# Replacements in a minibinder against a Xylariales DUF6924 protein

The target is a DUF6924 domain-containing protein from Xylariales, possibly a single domain of it.

Target sequence: MARNAGSLLDSTSAIKLRTNPLNMADYPVCCIAEMPLTVLNELLDQAHAGSEELVPNSQHELSIVEAAGDGSSRLPDKVTVPPLNDGFRPFIAGSLEGAAQNVGKAMYFAVLDHQSTTDDSAVLVHRRKDSPLATVRVTFKSVQSLLVSLSMATTGFEEISSIASSQGGIYGRTAETPRKGAPAPRMRLGGN

Starting binder sequence: MAFFLLKFFSILRDDEEVLEILEKAIDEIAENGVDDDDQDDILEKVLNENKDYLADKLKEYLKDNNIDDGDYDFGEIILKVFKYIARYFAR

Predicted starting complex, target first:
Amino acid sequence: MARNAGSLLDSTSAIKLRTNPLNMADYPVCCIAEMPLTVLNELLDQAHAGSEELVPNSQHELSIVEAAGDGSSRLPDKVTVPPLNDGFRPFIAGSLEGAAQNVGKAMYFAVLDHQSTTDDSAVLVHRRKDSPLATVRVTFKSVQSLLVSLSMATTGFEEISSIASSQGGIYGRTAETPRKGAPAPRMRLGGN
Amino acid sequence: MAFFLLKFFSILRDDEEVLEILEKAIDEIAENGVDDDDQDDILEKVLNENKDYLADKLKEYLKDNNIDDGDYDFGEIILKVFKYIARYFAR
Repeated sequence: MARNAGSLLDSTSAIKLRTNPLNMADYPVCCIAEMPLTVLNELLDQAHAGSEELVPNSQHELSIVEAAGDGSSRLPDKVTVPPLNDGFRPFIAGSLEGAAQNVGKAMYFAVLDHQSTTDDSAVLVHRRKDSPLATVRVTFKSVQSLLVSLSMATTGFEEISSIASSQGGIYGRTAETPRKGAPAPRMRLGGN
Repeated sequence: MAFFLLKFFSILRDDEEVLEILEKAIDEIAENGVDDDDQDDILEKVLNENKDYLADKLKEYLKDNNIDDGDYDFGEIILKVFKYIARYFAR
């Protein structure tokens, strides 16, 4: 059957997909520390931009776990799109293990912790049967593309962890190590 | 390393024959799918009917990018990439 001009996918087929999504969920993000909306917006913007660099016309694919009115968690059934309105309330789990209980059955997910508020990094988590959770710290820019790649590929979390170690502990961020003769990095000074 | 599948996704997403294969699978799922397991079985059947074309696309991609074609499970890769393409268009 010939395709309609000007469309990559027939609009009827797109409608059928929305009612039968082939069992793919969005990629969850759960906070385990109080998280300013500015940090959440930076995560969503940078993660999408990182995917755009690899794949033109990438979409937002992260879903931030929300706090319901009674304080319980709610994993949204659609992606979280920036900018977040002032009423947005992320769910705050008490630990990585608490986060794992609030991301549905996701094998891979992201966590925002206190460090995320200072250096634009997040923790990717691999839920393993009969093993402790595995973790690796990654830049906000890498979060979405890594979660998508993990869900599609057989190559693994350990490779990402190894690369992060070679980069000073955060995947996607080379440790700031002065070259011989280069000035040391300056510490950011905060007001009192 | 992890990103070669994302680049492969973008190649298949923009390939007219790949999209025709996906549209056929969607039509068969709409006509015959009862639950989530039926949908996966139908997708796998349609991909298998086109396996030579799809495997050749992956082999060309690996070669063009100097990626060793080692012990990759081409069927698993293609299935996962097709599910991701479907999700992309469902949004």

Every structure and every verdict on binding here comes from computation, and none from experiment.

1. Is p.Ser10Arg worth making in the binder? Probably not; binding is predicted to fall. Ser10, in the first helix, only grazes the target's Val55. Arginine reaches the target's Pro56 but finds no charged partner, while the binder's Arg87 and Ala90 lose hydrogen bonds further off. A long, charged side chain seems a poor match for this nonpolar patch.

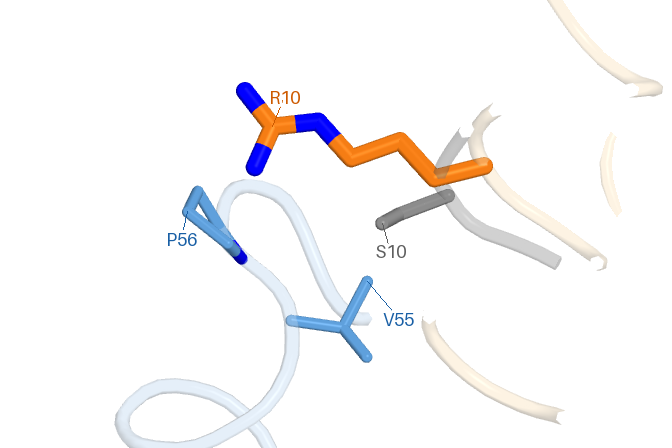
p.Ser10Arg beside the target's Val55 and Pro56, with the old side chain gray, the new one orange and target residues blue. Dashes in these pictures mark polar contacts in a single prediction; the description keeps to bonds found in a majority of the models.

2. In the model, does p.Arg87Lys tighten or loosen the complex? Neither; it is about unchanged. Arg87, in the fourth helix, lies against the target's Met24 and Tyr27, hydrogen-bonds to Tyr27 and the Ala25 backbone, and forms a salt bridge with Glu61. Lysine keeps the Met24 and Ala25 contacts and pairs with Asp26 instead. Either positive side chain apparently serves this acidic region, and the starting design stays.

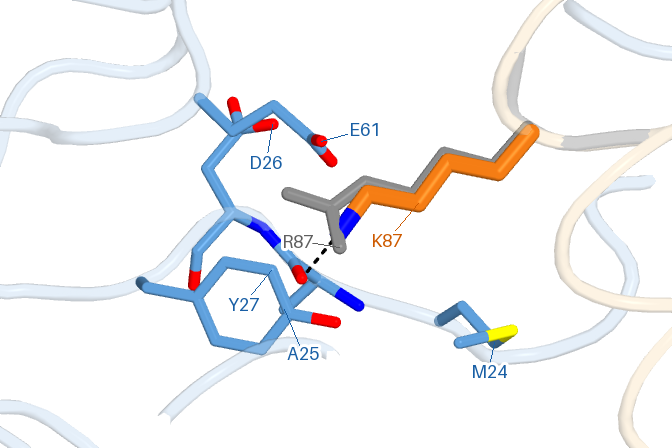
p.Arg87Lys with the target's Met24, Ala25, Asp26, Tyr27 and Glu61.

3. Does p.Tyr88Met sacrifice binding strength? Yes, a great deal of it, by prediction. Tyr88, also in the fourth helix, hydrogen-bonds to the backbone of the target's Asn57, rests against Gln59 and bonds to it through its own backbone. With methionine, the binder cannot be placed reliably. The loss of a rigid ring and its hydroxyl is a plausible cause.

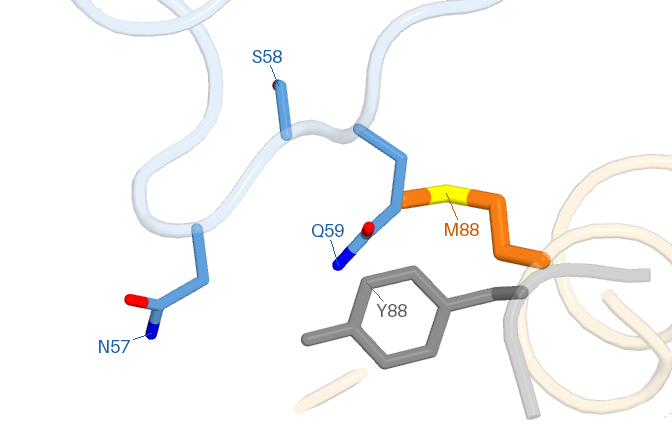
p.Tyr88Met with the target's Asn57, Ser58 and Gln59.

4. What impact do p.Phe9Leu and p.Tyr88His together have on binding strength? Predicted strength decreases sharply, and no trustworthy complex emerges. Leucine removes the first-helix ring that covers the target's Val55, while histidine offers a shorter ring than tyrosine to the target's Asn57 and Gln59. Either replacement could be responsible.

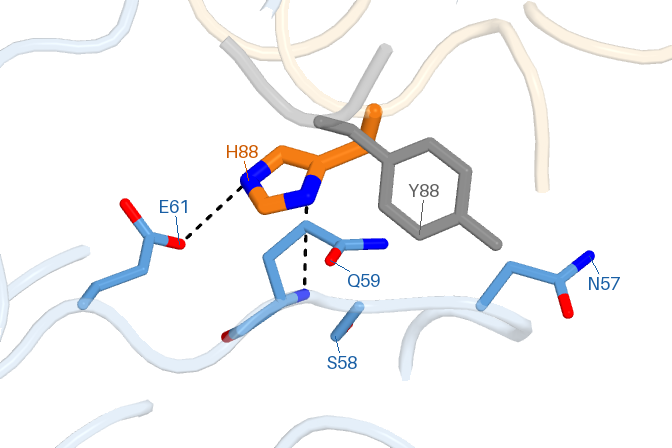
p.Tyr88His with the target's Asn57, Ser58, Gln59 and Glu61.

5. Would the binder bind better or worse after p.Arg91Trp? Much worse, the model says. Arg91, the binder's last residue, forms salt bridges with the target's Asp26 and Glu61, hydrogen-bonds to Gln59 and touches Val79. Tryptophan is bulky and uncharged, and the binder's position becomes uncertain. This acidic site probably needs the positive charge.

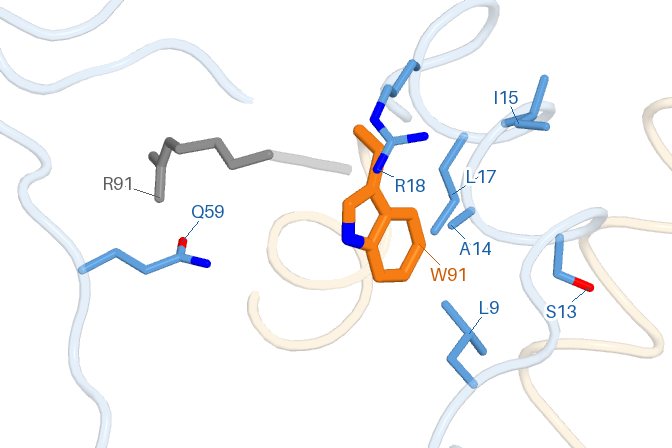
p.Arg91Trp laid onto the earlier design's pose, near target residues including Leu17, Arg18 and Gln59.

6. Are p.Tyr84Leu and p.Arg87Ser worth making together? Probably not; a large fall in binding is predicted, with no dependable arrangement of the chains. Tyr84, in the fourth helix, lies against the target's Val148 and Met152 and hydrogen-bonds to Glu61, which also pairs with the binder's Arg87. Leucine and serine can reproduce neither polar link, although their separate costs are unknown.

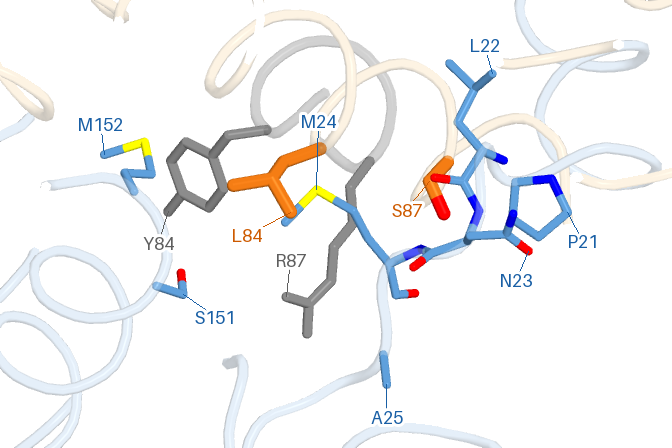
p.Tyr84Leu and p.Arg87Ser laid onto the earlier design's pose, near target residues including Met24, Ala25 and Met152.

7. In the model, do p.Ala2Pro and p.Leu5Pro tighten or loosen the complex? They tighten it. Ala2, in the opening loop, offers only a backbone hydrogen bond to the target's Ser149; Pro2 keeps it and adds contact with Ile160 and Ile163. In the first helix, Leu5 touches the target's Met152 and Ala153, whereas Pro5 sits against Ser149 and Met152. Proline is often tolerated at the start of a helix and may stiffen this end while supplying nonpolar surface. Neither replacement can be credited alone, and both are carried forward in the best design so far.

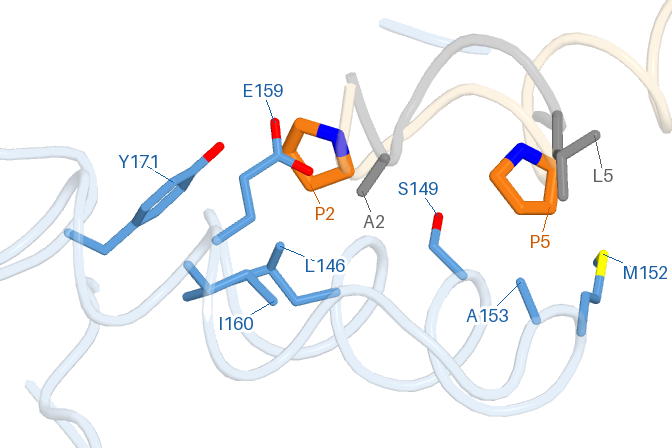
p.Ala2Pro and p.Leu5Pro with target residues including Ser149, Met152, Ala153 and Ile160.

8. Does p.Phe3Leu sacrifice binding strength? No, predicted strength improves. Phe3, early in the first helix, meets the target's Leu54, Ser145, Leu146 and Tyr171, and leucine keeps all but Tyr171. The binder's Pro2 gains contact with the target's Glu159, and its Phe4 with Ala153, while its Glu23 pairs with the target's Arg3. The smaller side chain may let its neighbours settle closer. Leu3 joins the prolines in the best design so far.

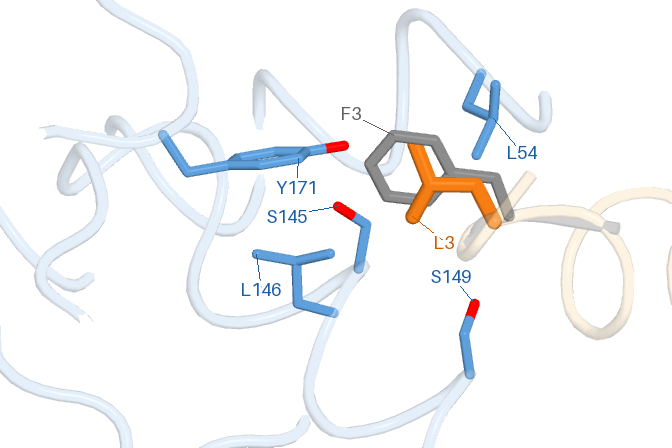
p.Phe3Leu with the target's Leu54, Ser145, Leu146, Ser149 and Tyr171.

9. What impact does p.Ala90Ser have on binding strength? Predicted strength decreases. Ala90, at the end of the fourth helix, rests against the target's Leu17, but serine holds no lasting contact. The binder's Ile26 and Asp27 also lose the target's Lys16. A hydroxyl probably suits the leucine surface less well than a plain methyl group does.

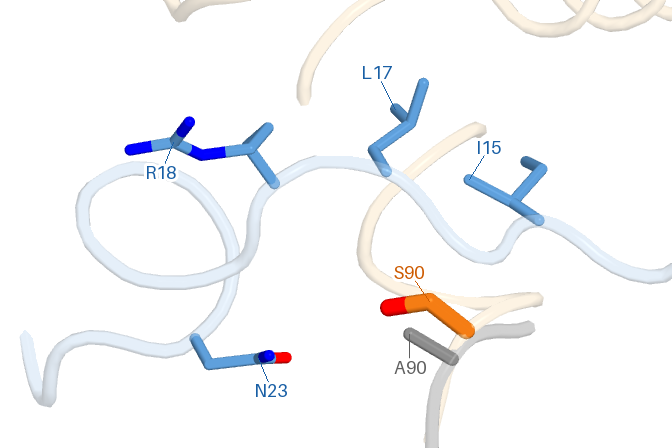
p.Ala90Ser with the target's Ile15, Leu17, Arg18 and Asn23.

10. Would the best design so far, now carrying Pro2, Leu3 and Pro5, bind better or worse after p.Tyr88Met? Much worse, by prediction. Methionine only brushes the target's Gln59, and the hydrogen bonds to Asn57 and Gln59 disappear. The binder shifts, and its second helix loses contact with the target's Leu9 and Lys16. As in the starting design, tyrosine appears to help position the whole binder.

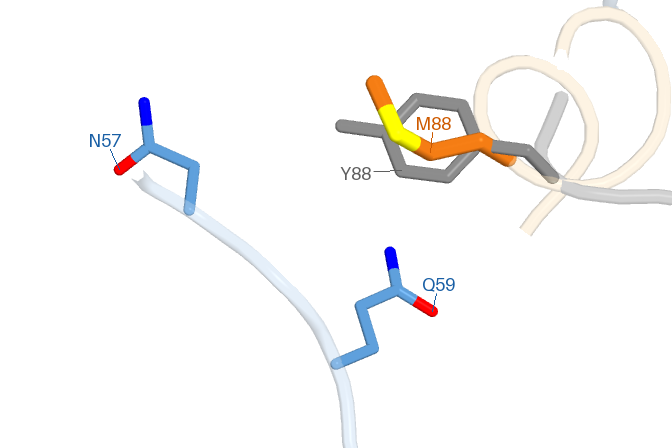
p.Tyr88Met with the target's Asn57 and Gln59.

11. Is p.Phe9Tyr worth making? Probably not; binding is predicted to fall steeply. Phe9 lies against the target's Val55, and with tyrosine the model finds no convincing placement for the binder. The added hydroxyl may be hard to accommodate in these nonpolar surroundings, but there are no reliable contacts to confirm that.

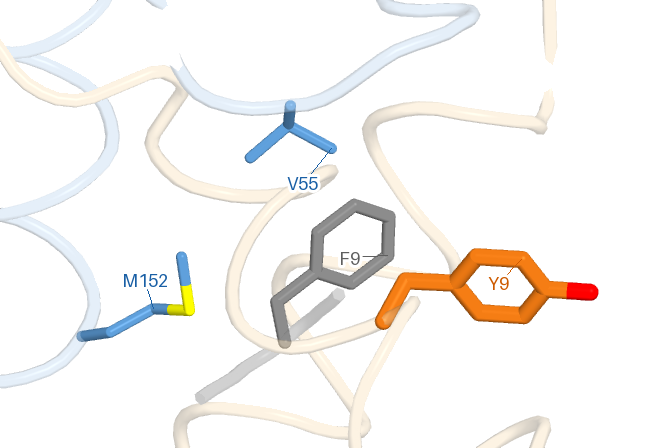
p.Phe9Tyr laid onto the earlier design's pose, with the target's Val55 and Met152.

12. In the model, do p.Ile26Leu and p.Arg87Lys tighten or loosen the complex? They loosen it. Ile26, in the second helix, touches the target's Ser13, Lys16 and Leu17; leucine meets Ile15, Arg18 and Pro21 instead, and the binder's Asp27 loses its salt bridge with Lys16. Lys87 keeps the target's Asp26 but gives up Glu61. Since lysine alone was neutral in the starting design, suspicion leans toward leucine's different branching, though this variant cannot separate the two.

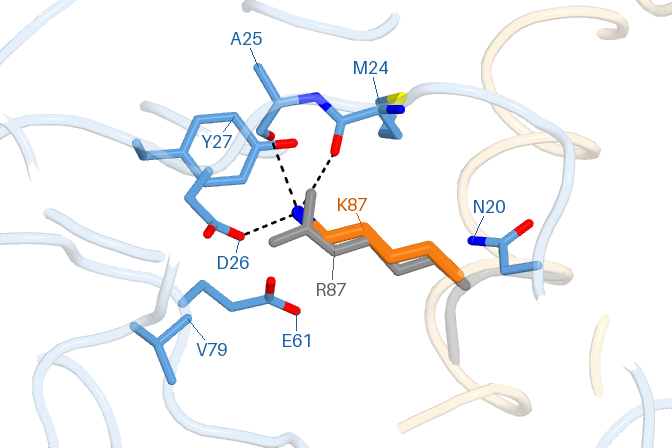
p.Arg87Lys with target residues including Met24, Ala25, Asp26 and Glu61.

13. Do p.Phe9Tyr and p.Lys80Asn together sacrifice binding strength? No, predicted strength is roughly preserved. Tyr9 keeps the target's Val55 and also reaches Met152. In the fourth helix, Asn80 retains lysine's contact with the target's Met152 and adds a hydrogen bond to the Ser151 backbone, although the binder's Tyr88 loses its hydrogen bonds. Given how Tyr9 fared alone, Asn80 may be compensating, so the hydroxyl is not excluded in every setting. Neither replacement is kept.

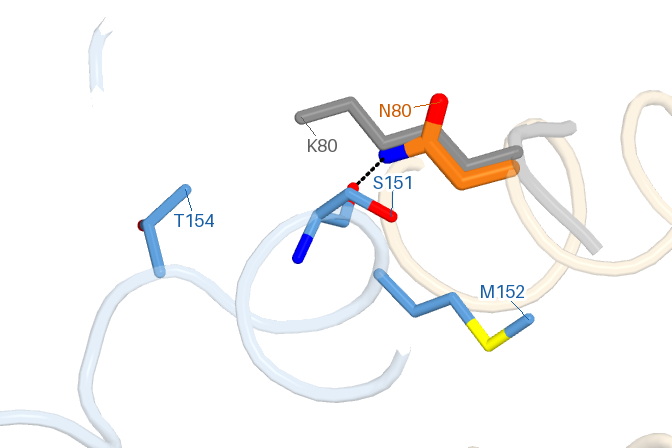
p.Lys80Asn with the target's Ser151, Met152 and Thr154.

14. What impact do p.Phe9Tyr and p.Asp71Lys together have on binding strength? Predicted strength decreases greatly, and the complex cannot be modelled with confidence. Asp71 sits in a binder loop with no stable hold on the target, while Phe9 covers the target's Val55. The result resembles that of Tyr9 alone, so reversing the loop's charge brings no evident rescue.

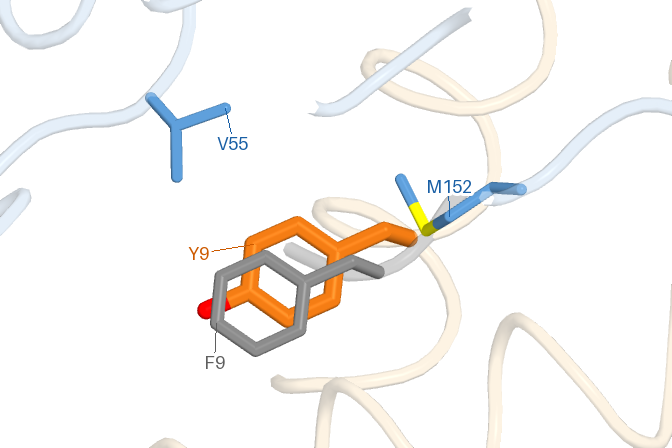
p.Phe9Tyr with the target's Val55 and Met152.

15. Would the binder bind better or worse after p.Tyr84Arg? Worse, according to the model. Tyr84 touches the target's Met24, Val148 and Met152 and hydrogen-bonds to Glu61. Arginine forms a salt bridge with Glu61 and hydrogen bonds to Tyr27 and the Ala25 backbone, but loses Val148, and the binder's Arg91 loses its hydrogen bond to the target's Gln59. The new polar links apparently do not repay the loss of a ring among nonpolar neighbours.

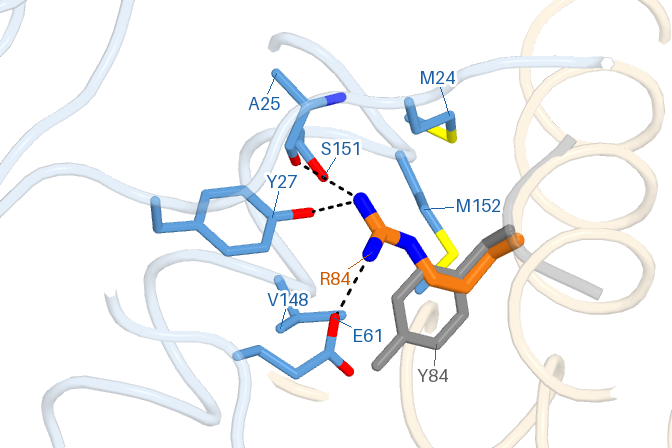
p.Tyr84Arg with target residues including Met24, Tyr27, Glu61, Val148 and Met152.

16. Are p.Met1Ser and p.Arg87Lys worth making together? Probably not; weaker binding is expected. At the binder's tip, Ser1 keeps methionine's backbone hydrogen bond to the target's Glu159, and Lys87 keeps the salt bridges with the target's Asp26 and Glu61. The losses lie in the second helix, which lets go of the target's Leu9 and Leu17 and its salt bridge with Lys16. Local contacts do not explain this or single out either replacement.

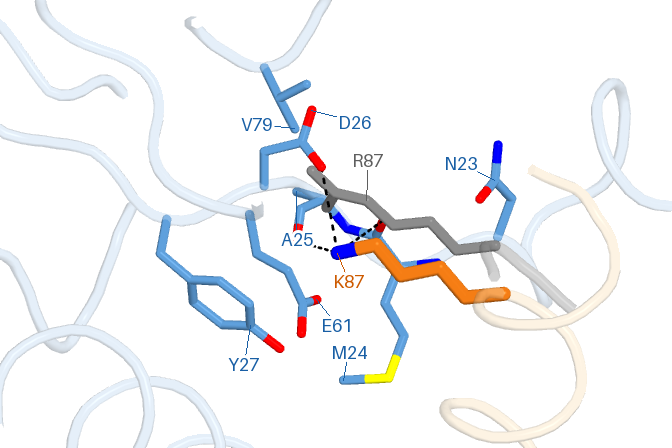
p.Arg87Lys with target residues including Met24, Ala25, Asp26 and Glu61.

17. In the model, does p.Glu17Lys tighten or loosen the complex? Neither; it stays much the same. This second-helix position makes no persistent contact with the target as either glutamate or lysine, which probably explains why its charge matters little. Glu17 stays.

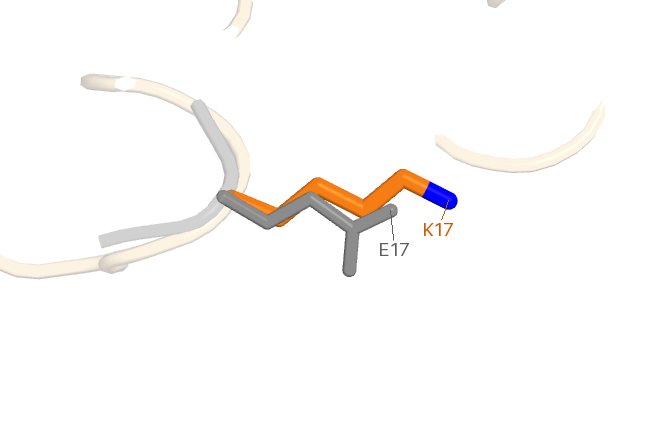
p.Glu17Lys, with no target residue close enough to be drawn.

18. Does p.Ser10Ala sacrifice binding strength? Yes, predicted strength drops. Serine and alanine both touch the target's Val55, so the local contact gives no explanation. Further away, the binder's Glu23 loses the target's Arg3 and Leu9, and its Ile26 loses Lys16. Serine is kept, having outperformed both a larger and a smaller side chain.

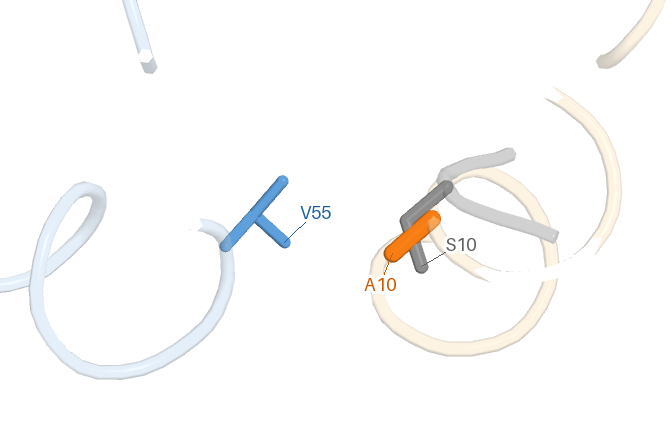
p.Ser10Ala beside the target's Val55.

Which design is best overall? It is variant 8, carrying p.Ala2Pro, p.Phe3Leu and p.Leu5Pro. It is predicted to bind far better than the starting design, and its interface is modelled with confidence.

Final binder sequence: MPLFPLKFFSILRDDEEVLEILEKAIDEIAENGVDDDDQDDILEKVLNENKDYLADKLKEYLKDNNIDDGDYDFGEIILKVFKYIARYFAR

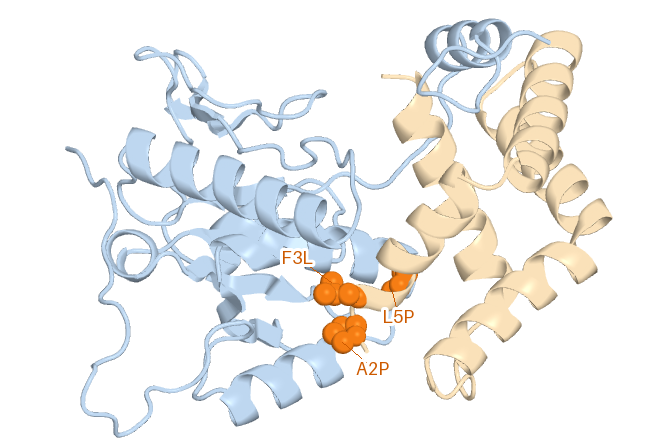
The whole final complex, with the target pale blue, the binder pale orange and the side chains that differ from the start as orange spheres.

What, then, does this target want from a binder? At the binder's N-terminus, the predictions favor compact nonpolar side chains: Pro2 and Pro5 as a pair, against the target's Ile160, Ile163 and Met152, and Leu3 against its Leu54 and Leu146. Beside the target's Val55, they favor Phe9 and Ser10. In the second helix, they favor keeping Glu23, Ile26 and Asp27, whose contacts with the target's Arg3, Leu9, Lys16 and Leu17 slip in several variants predicted to bind less well.

At the binder's C-terminus, the predictions favor Tyr84 between the target's Glu61 and its nonpolar neighbours, Tyr88 against its Asn57 and Gln59, and a small nonpolar Ala90 against its Leu17. Positive side chains at binder positions 87 and 91 suit the target's Asp26 and Glu61; arginine is the safer choice, although lysine at 87 was tolerated in the starting design.

The predictions discourage giving up either of those tyrosines, replacing Arg91 with a bulky neutral residue, putting arginine or alanine at position 10, and adding a hydroxyl at position 90 or, unless Asn80 accompanies it, at position 9.